Target, small ribosomal subunit protein uS11: MAKTPTRARKRVKKQVADGMAHIHASFNNTIVTITDRQGNALSWATAGGSGFRGSRKSTPFAAQIAAERAAEAAKEYGLKNVEVFVNGPGPGRESSIRALNAAGFRVTNITDVTPIPHNGCRPPKKRRV

Starting minibinder, 68 residues: PLLSPEAERRLRQTLRDIRTTLKLIANVLRSAIKNGEEEIKKKAIEFTRENVDAMIEFLEDYIEYLRQ

The two are predicted to dock like this:
Amino acid sequence: MAKTPTRARKRVKKQVADGMAHIHASFNNTIVTITDRQGNALSWATAGGSGFRGSRKSTPFAAQIAAERAAEAAKEYGLKNVEVFVNGPGPGRESSIRALNAAGFRVTNITDVTPIPHNGCRPPKKRRV
Amino acid sequence: PLLSPEAERRLRQTLRDIRTTLKLIANVLRSAIKNGEEEIKKKAIEFTRENVDAMIEFLEDYIEYLRQ
């Protein structure tokens, strides 16, 4: 029986010049997912998370590494243009965006899709009583 | 006593993140099965395990907090 080299099997890898990067930056985790225009994941990486009381595993540095890993893997698909969608206010938000920019993609747009209001967190109608 | 307002806010945010993460896991697993490459499937399984473990850890910490 002949042995087949493992790395010779690139037969089904599609080429994707335009795609999307989805950054989910929460306090517990930063997840970077790069998809084609249909939303199918091409590559992904996570910065880890922490429990309710746990130490912080989702740091800006870890998020940078996760974004770098996802970007590097996505380049195997020939990705050139990326639209970035950012969800969440977590500490890895800026670091991951910066890492995607530095990865050599052309970032065509950055859209914040966080459903959280940013209108200052005034206290619920608290009267001084 | 119940959670402080800050703890409730953190809990609500984390539950929303868990929901989002489950959707990402489903997409990643579906894409990996469609791709079929062994290396891609291994990465999808690793991604799934890491995020499931994190979600379980959060829930266990939260249960412990409620028992206080």

The binder lays two helices across target strands that carry His24, Ser26, Asn29, Ile31, Trp44 and Thr46. Target loops add Gly39, Ala41 and Pro115 to the site. All structures and binding effects here are computed, and none is measured. Each mutant is compared with the reference, the best design so far, which at first is the starting sequence.

Problem. What does N35I do in the binder's first helix?

Solution. Predicted binding is stronger, and this mutant becomes the reference. Asn35 only grazes target Tyr77, while Ile35 grazes both Tyr77 and target Arg11. Such faint contacts do not clearly explain the gain.

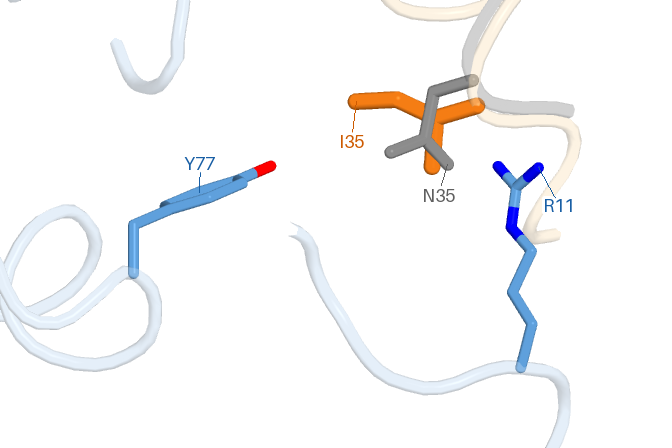
N35I is shown with the old side chain in gray, the new one in orange, and target Arg11 and Tyr77 in blue. Here and below, any dashes link polar atoms that lie close in one sampled model; some don't hold up in repeat predictions, and the text doesn't count them.

Problem. How does R16P, in the same helix, fare?

Solution. The swap is a predicted loss, so Arg16 stays. Arginine rests against target Pro115, whereas the proline mutant cannot be placed reliably. Proline lacks both arginine's reach and a backbone NH, so it may unsettle the helix as well.

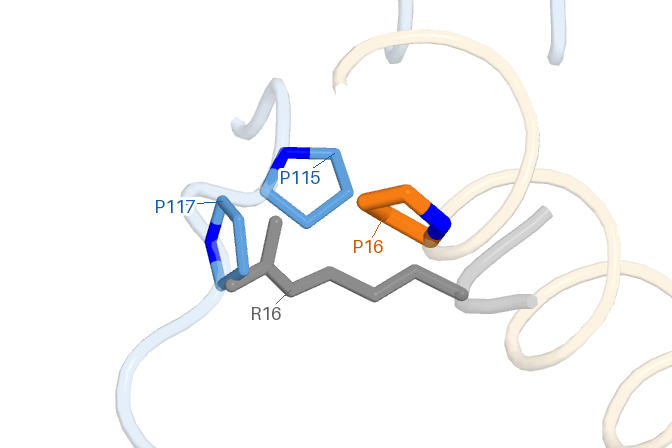
R16P is shown with target Pro115 and Pro117.

Problem. L24I exchanges a first-helix leucine for its isomer. What follows?

Solution. A large predicted gain makes this the new reference. In the preceding reference Leu24 touches target Ile31, while Ile24 touches target His24 too. Branching nearer the backbone may fit this strand surface better. The His24 contact comes and goes between models, however, so it is an incomplete explanation.

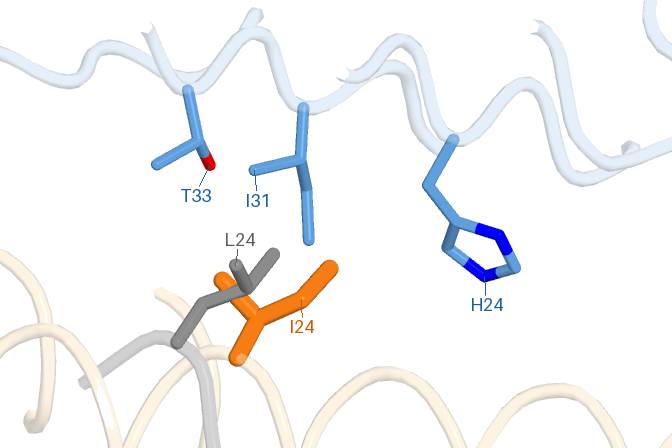
L24I appears beside target His24, Ile31 and Thr33.

Problem. What happens when D17E lengthens an acidic side chain in the first helix?

Solution. Predicted binding is essentially unchanged, and Asp17 stays. Aspartate lies against target Ser26, whereas glutamate hydrogen-bonds to target His24. Either acid seems to suit this polar patch, and new contacts elsewhere, including binder Ala44 against target Trp44, bring no net benefit.

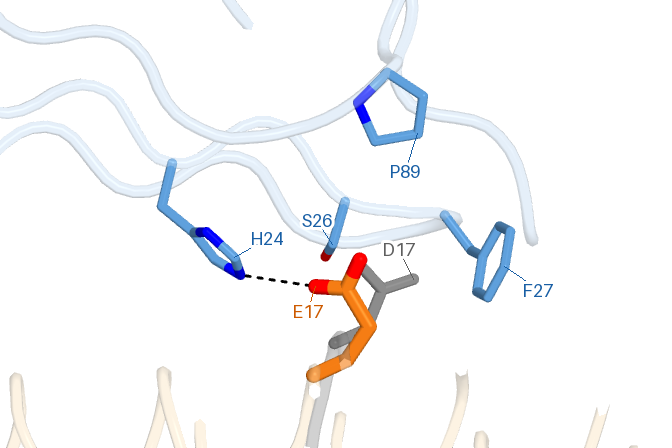
D17E is drawn with target His24, Ser26, Phe27 and Pro89.

Problem. S31A removes a hydroxyl from the first helix. What is the effect?

Solution. Predicted binding is weaker, so the reference stands. Both residues touch target Ala41, but only serine hydrogen-bonds to its backbone, a plausible source of the difference. Binder Glu50 also trades its hydrogen bond to target Thr46 for simple contact.

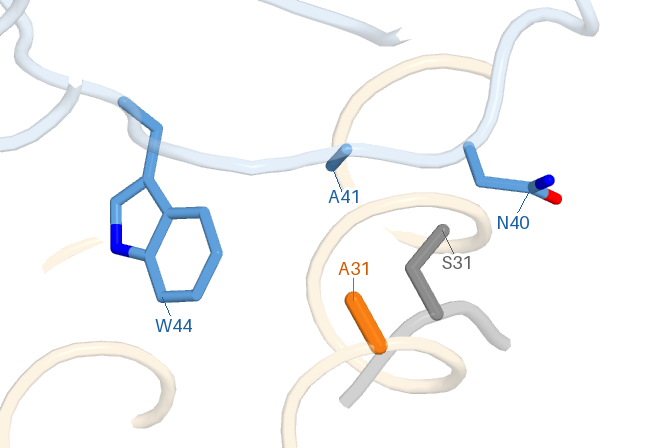
S31A is shown near target Asn40, Ala41 and Trp44.

Problem. How does E57Y, in the binder's second helix, compare?

Solution. The prediction is about level, and the swap is not kept. Glu57 forms a salt bridge with target Lys57, while tyrosine finds no lasting partner. Binder Glu50's hydrogen bond to target Thr46 disappears too, suggesting that neither link is essential.

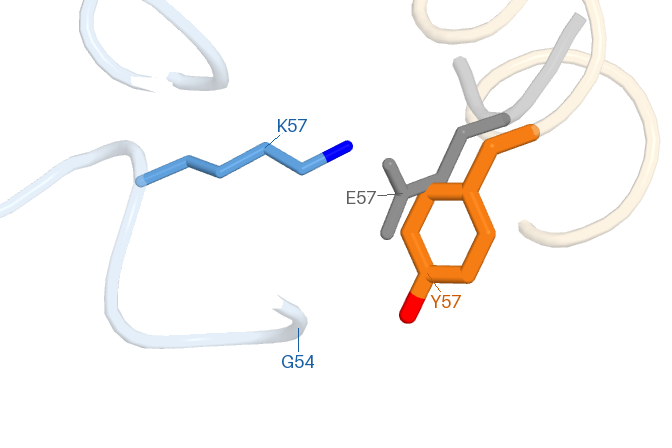
E57Y appears with target Gly54 and Lys57.

Problem. What comes of D17L, which makes a first-helix position nonpolar?

Solution. Predicted binding is far weaker, and Asp17 remains. Where aspartate meets target Ser26 in the reference, the mutant has no dependable placement. Leucine is similar in size but cannot hydrogen-bond through its side chain, which probably suits this polar patch poorly.

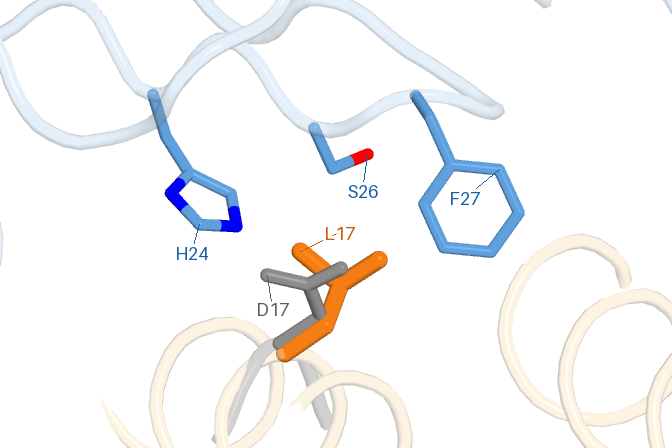
The D17L mutant is laid onto the reference pose beside target His24, Ser26 and Phe27.

Problem. N27Q lengthens an amide side chain in the first helix. Does it matter?

Solution. It brings a predicted loss and is dropped. Glutamine keeps asparagine's hydrogen bond to the backbone of target Gly39, while binder Glu57 switches its salt bridge from target Lys57 to Arg53. The contacts give no clear cause, though a more flexible side chain may cost more to hold in place.

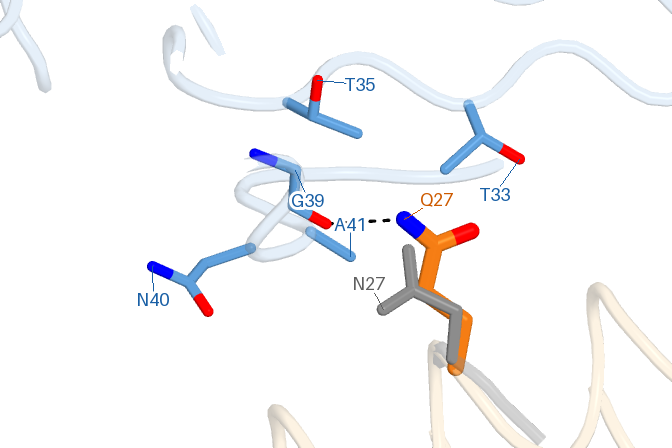
N27Q is drawn among target Thr33, Thr35, Gly39, Asn40 and Ala41.

Problem. What does F47L do in the second helix?

Solution. The predicted loss is large, so Phe47 stays. Its ring spans target Ile31, Trp44 and Thr46, and with leucine no trustworthy complex emerges. A smaller, nonaromatic side chain probably cannot cover that broad surface.

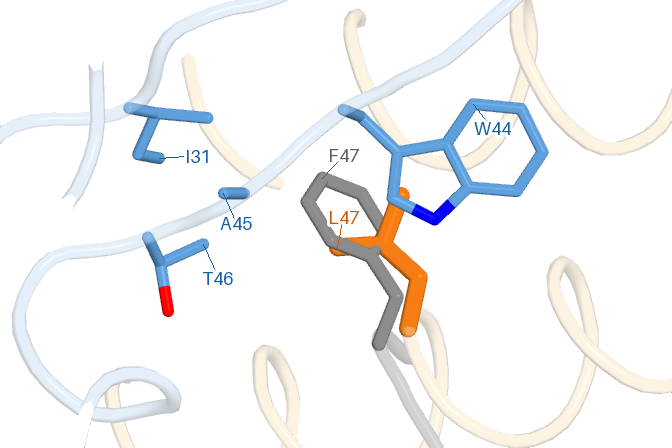
F47L is shown with target Ile31, Trp44, Ala45 and Thr46.

Problem. D17W puts an indole ring on the first helix. How does this mutant fare?

Solution. Predicted binding is much weaker, and the reference holds. Aspartate sits against target Ser26, but the tryptophan mutant's position is uncertain. Together with leucine and glutamate, this suggests a need for a polar, perhaps acidic, group, with bulk a possible further penalty.

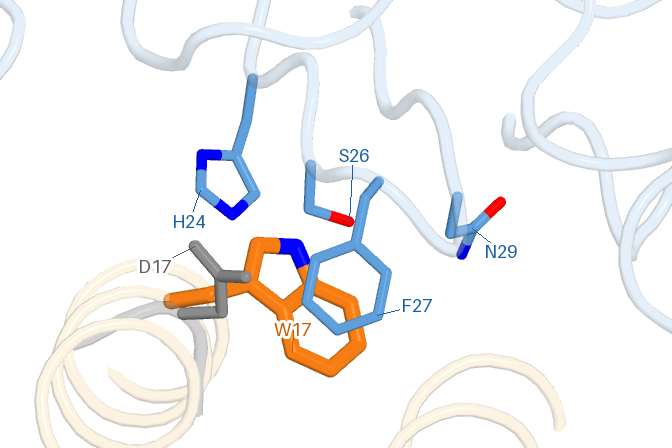
The D17W mutant is laid onto the reference pose near target His24, Ser26, Phe27 and Asn29.

Problem. What is the effect of D61T, late in the second helix?

Solution. Predicted binding hardly moves, and Asp61 is retained. Aspartate hydrogen-bonds to target Asn28, while threonine makes no persistent contact. That loop bond may be worth little, or a new contact between binder Ala44 and target Trp44 may offset its loss.

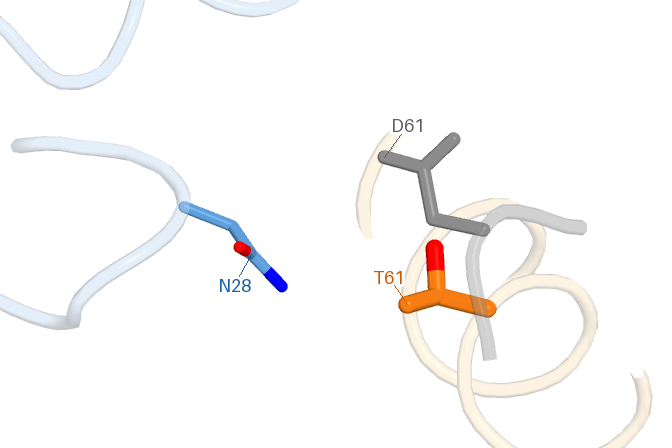
D61T appears beside target Asn28.

Problem. N27M replaces a first-helix amide with a thioether. What results?

Solution. The result is a predicted loss, leaving Asn27 in place. Its hydrogen bond to the target's Gly39 backbone gives way to glancing contacts with target Thr33, Thr35, Gly39 and Ala41, and binder Ile40 leaves target Trp44. Since glutamine also loses, both polarity and length seem to matter.

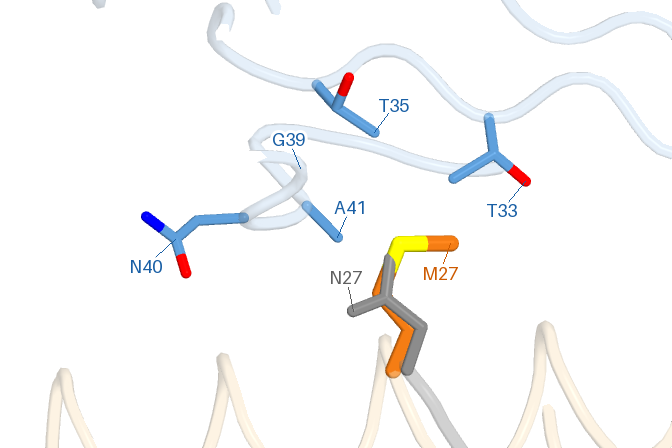
N27M is shown among target Thr33, Thr35, Gly39, Asn40 and Ala41.

Problem. How does the first helix respond to V28W?

Solution. Predicted binding is far weaker, so Val28 stays. Valine nestles against target Trp44, whereas the mutant yields no convincing arrangement. The likely reason is that an indole cannot fit in a space suited to valine.

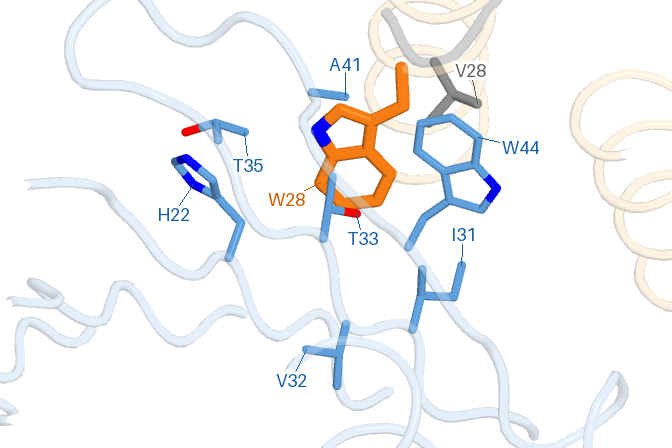
The V28W mutant is laid onto the reference pose, with target residues including Ile31, Thr33, Ala41 and Trp44.

Problem. T21E adds a charge to the first helix. What happens?

Solution. The mutant shows a predicted loss and is set aside. Thr21 touches target Ile31, and glutamate keeps that contact while also touching and hydrogen-bonding to target His24. Binder Glu50 loses its bond to target Thr46. Partly burying a charge beside nonpolar Ile31 may cost more than the new bond repays.

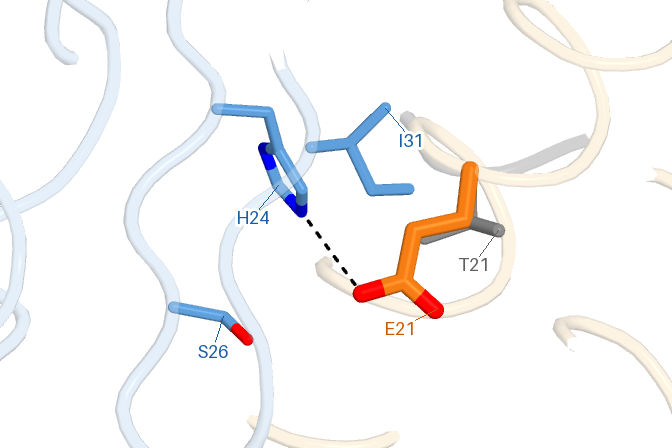
T21E is drawn with target His24, Ser26 and Ile31.

Problem. What does the longer side chain of S31M do in the first helix?

Solution. Predicted binding weakens, and Ser31 remains. Methionine touches target Asn40 and Ala41 but lacks serine's bond to the Ala41 backbone. Binder Asn27 picks up such a bond, yet binder Asp17, Ile24 and Glu50 each lose contact with a target partner. As with alanine, nonpolar contact seems a poor substitute for the hydroxyl.

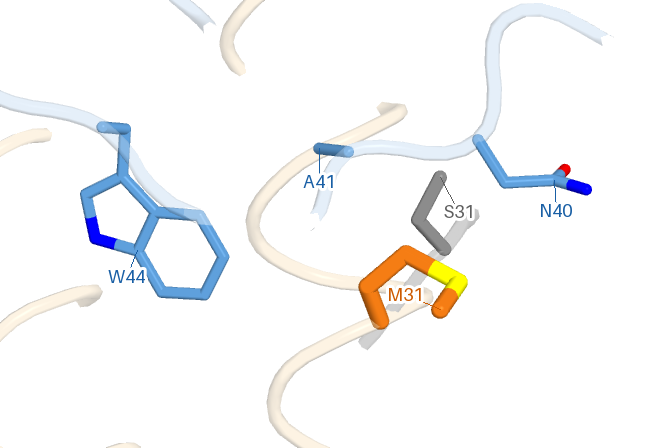
S31M appears near target Asn40, Ala41 and Trp44.

Problem. F47W enlarges an aromatic residue in the second helix. How does it compare?

Solution. It causes a large predicted loss, so Phe47 is kept. Tryptophan meets the same target residues, Ile31, Trp44 and Thr46. However, binder Glu50 loses target Thr46 and Gly49, and binder Glu57 loses its salt bridge to target Lys57. The larger ring may prop the helix away, and leucine's result suggests the size window is narrow on both sides.

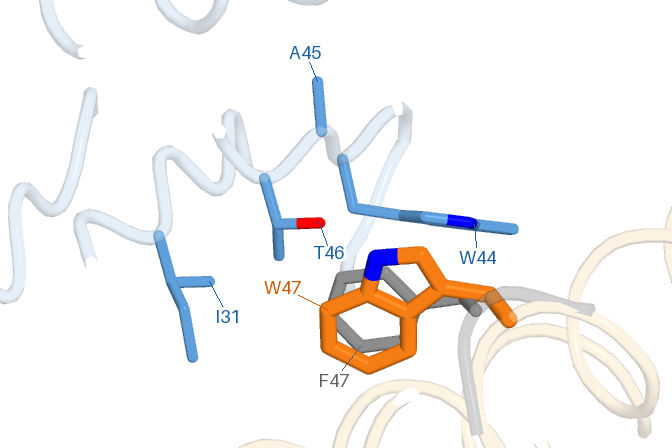
F47W is shown with target Ile31, Trp44, Ala45 and Thr46.

Problem. What follows when F58Q turns a second-helix ring into an amide?

Solution. Predicted binding is stronger, and the mutant becomes the reference. Both side chains lie against target Asn28, and binder Arg16 regains contact with target Pro115. An amide may suit the polar Asn28 better than a phenyl ring does, although no new hydrogen bond appears.

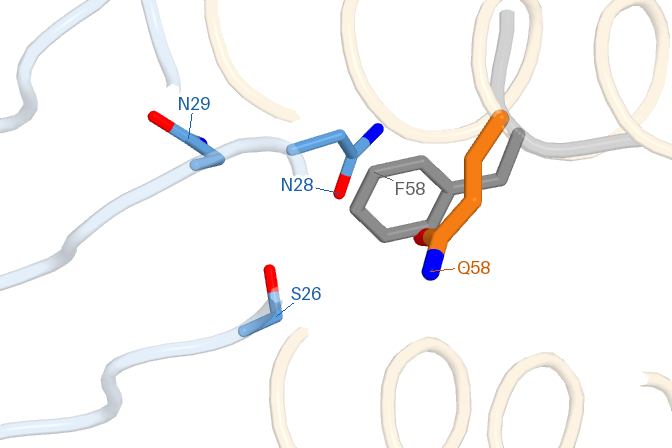
F58Q is drawn beside target Ser26, Asn28 and Asn29.

Problem. How does the first-helix swap D17L fare with binder Gln58 present?

Solution. Predicted binding is again far weaker, and Asp17 stays. Aspartate touches target His24 and Ser26, but leucine meets target Asn87 and Pro115 as the binder shifts. Binder Thr21 and Ile24 both lose target Ile31, suggesting that the acid helps keep the helix in register.

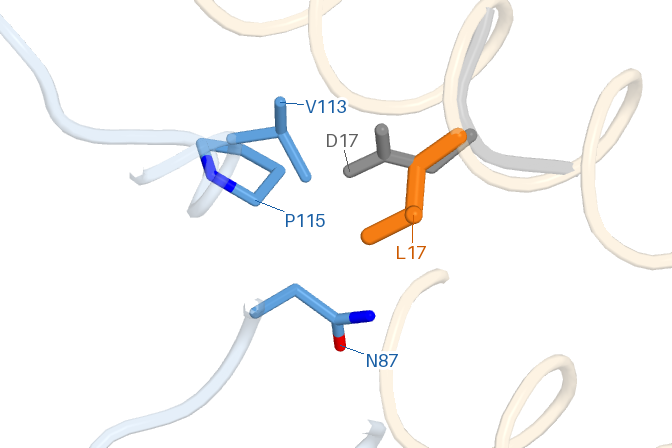
D17L is shown with the old binder laid onto the new pose, near target Asn87, Val113 and Pro115.

Problem. S31D trades a first-helix hydroxyl for a carboxylate. What is the outcome?

Solution. A large predicted loss leaves the reference unchanged. Like serine, aspartate touches target Ala41 and hydrogen-bonds to its backbone, but binder Asn27 loses its bond to target Gly39. A charged group may be hard to accommodate near this loop's carbonyls, disturbing its neighbour one helical turn away.

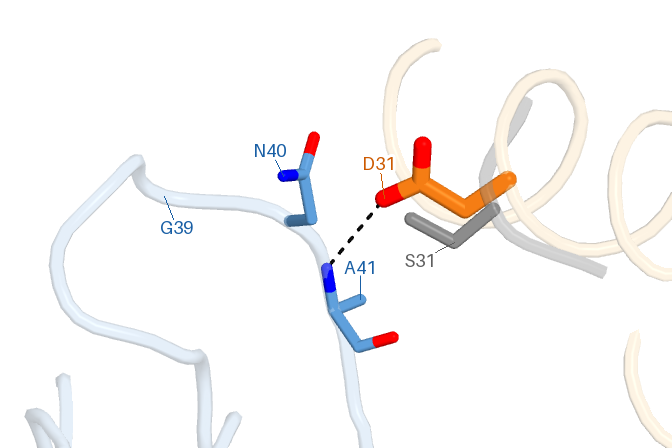
S31D appears with target Gly39, Asn40 and Ala41.

The best design overall carries N35I, L24I and F58Q, and its predicted binding is far stronger than that of the start, with a confidently modelled interface.

Final sequence: PLLSPEAERRLRQTLRDIRTTLKIIANVLRSAIKIGEEEIKKKAIEFTRENVDAMIEQLEDYIEYLRQ

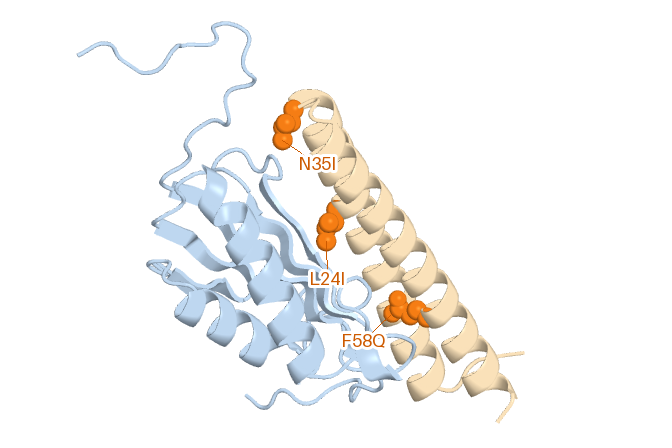
The whole final complex is shown with the target in pale blue, the binder in pale orange, and the side chains changed from the start as orange spheres.

Against uS11, the predictions favor a closely fitted nonpolar core over target Ile31 and Trp44. On the binder, that means isoleucine at 24, a compact residue such as valine at 28, and phenylalanine at 47, with uncharged Thr21 alongside. Around this core they favor an acid at binder position 17, facing target His24 and Ser26, and the short, neutral Asn27 and Ser31 to hydrogen-bond to the target backbone at Gly39 and Ala41. At the edges, binder Ile35 and Gln58 are preferred for less certain reasons, while positions 57 and 61 tolerate the swaps tried.

The predictions argue against proline at binder position 16, hydrophobic residues at 17, and negative charge at 21 or 31. They also disfavor longer side chains at 27, nonpolar ones at 31, tryptophan at 28, and either leucine or tryptophan at 47.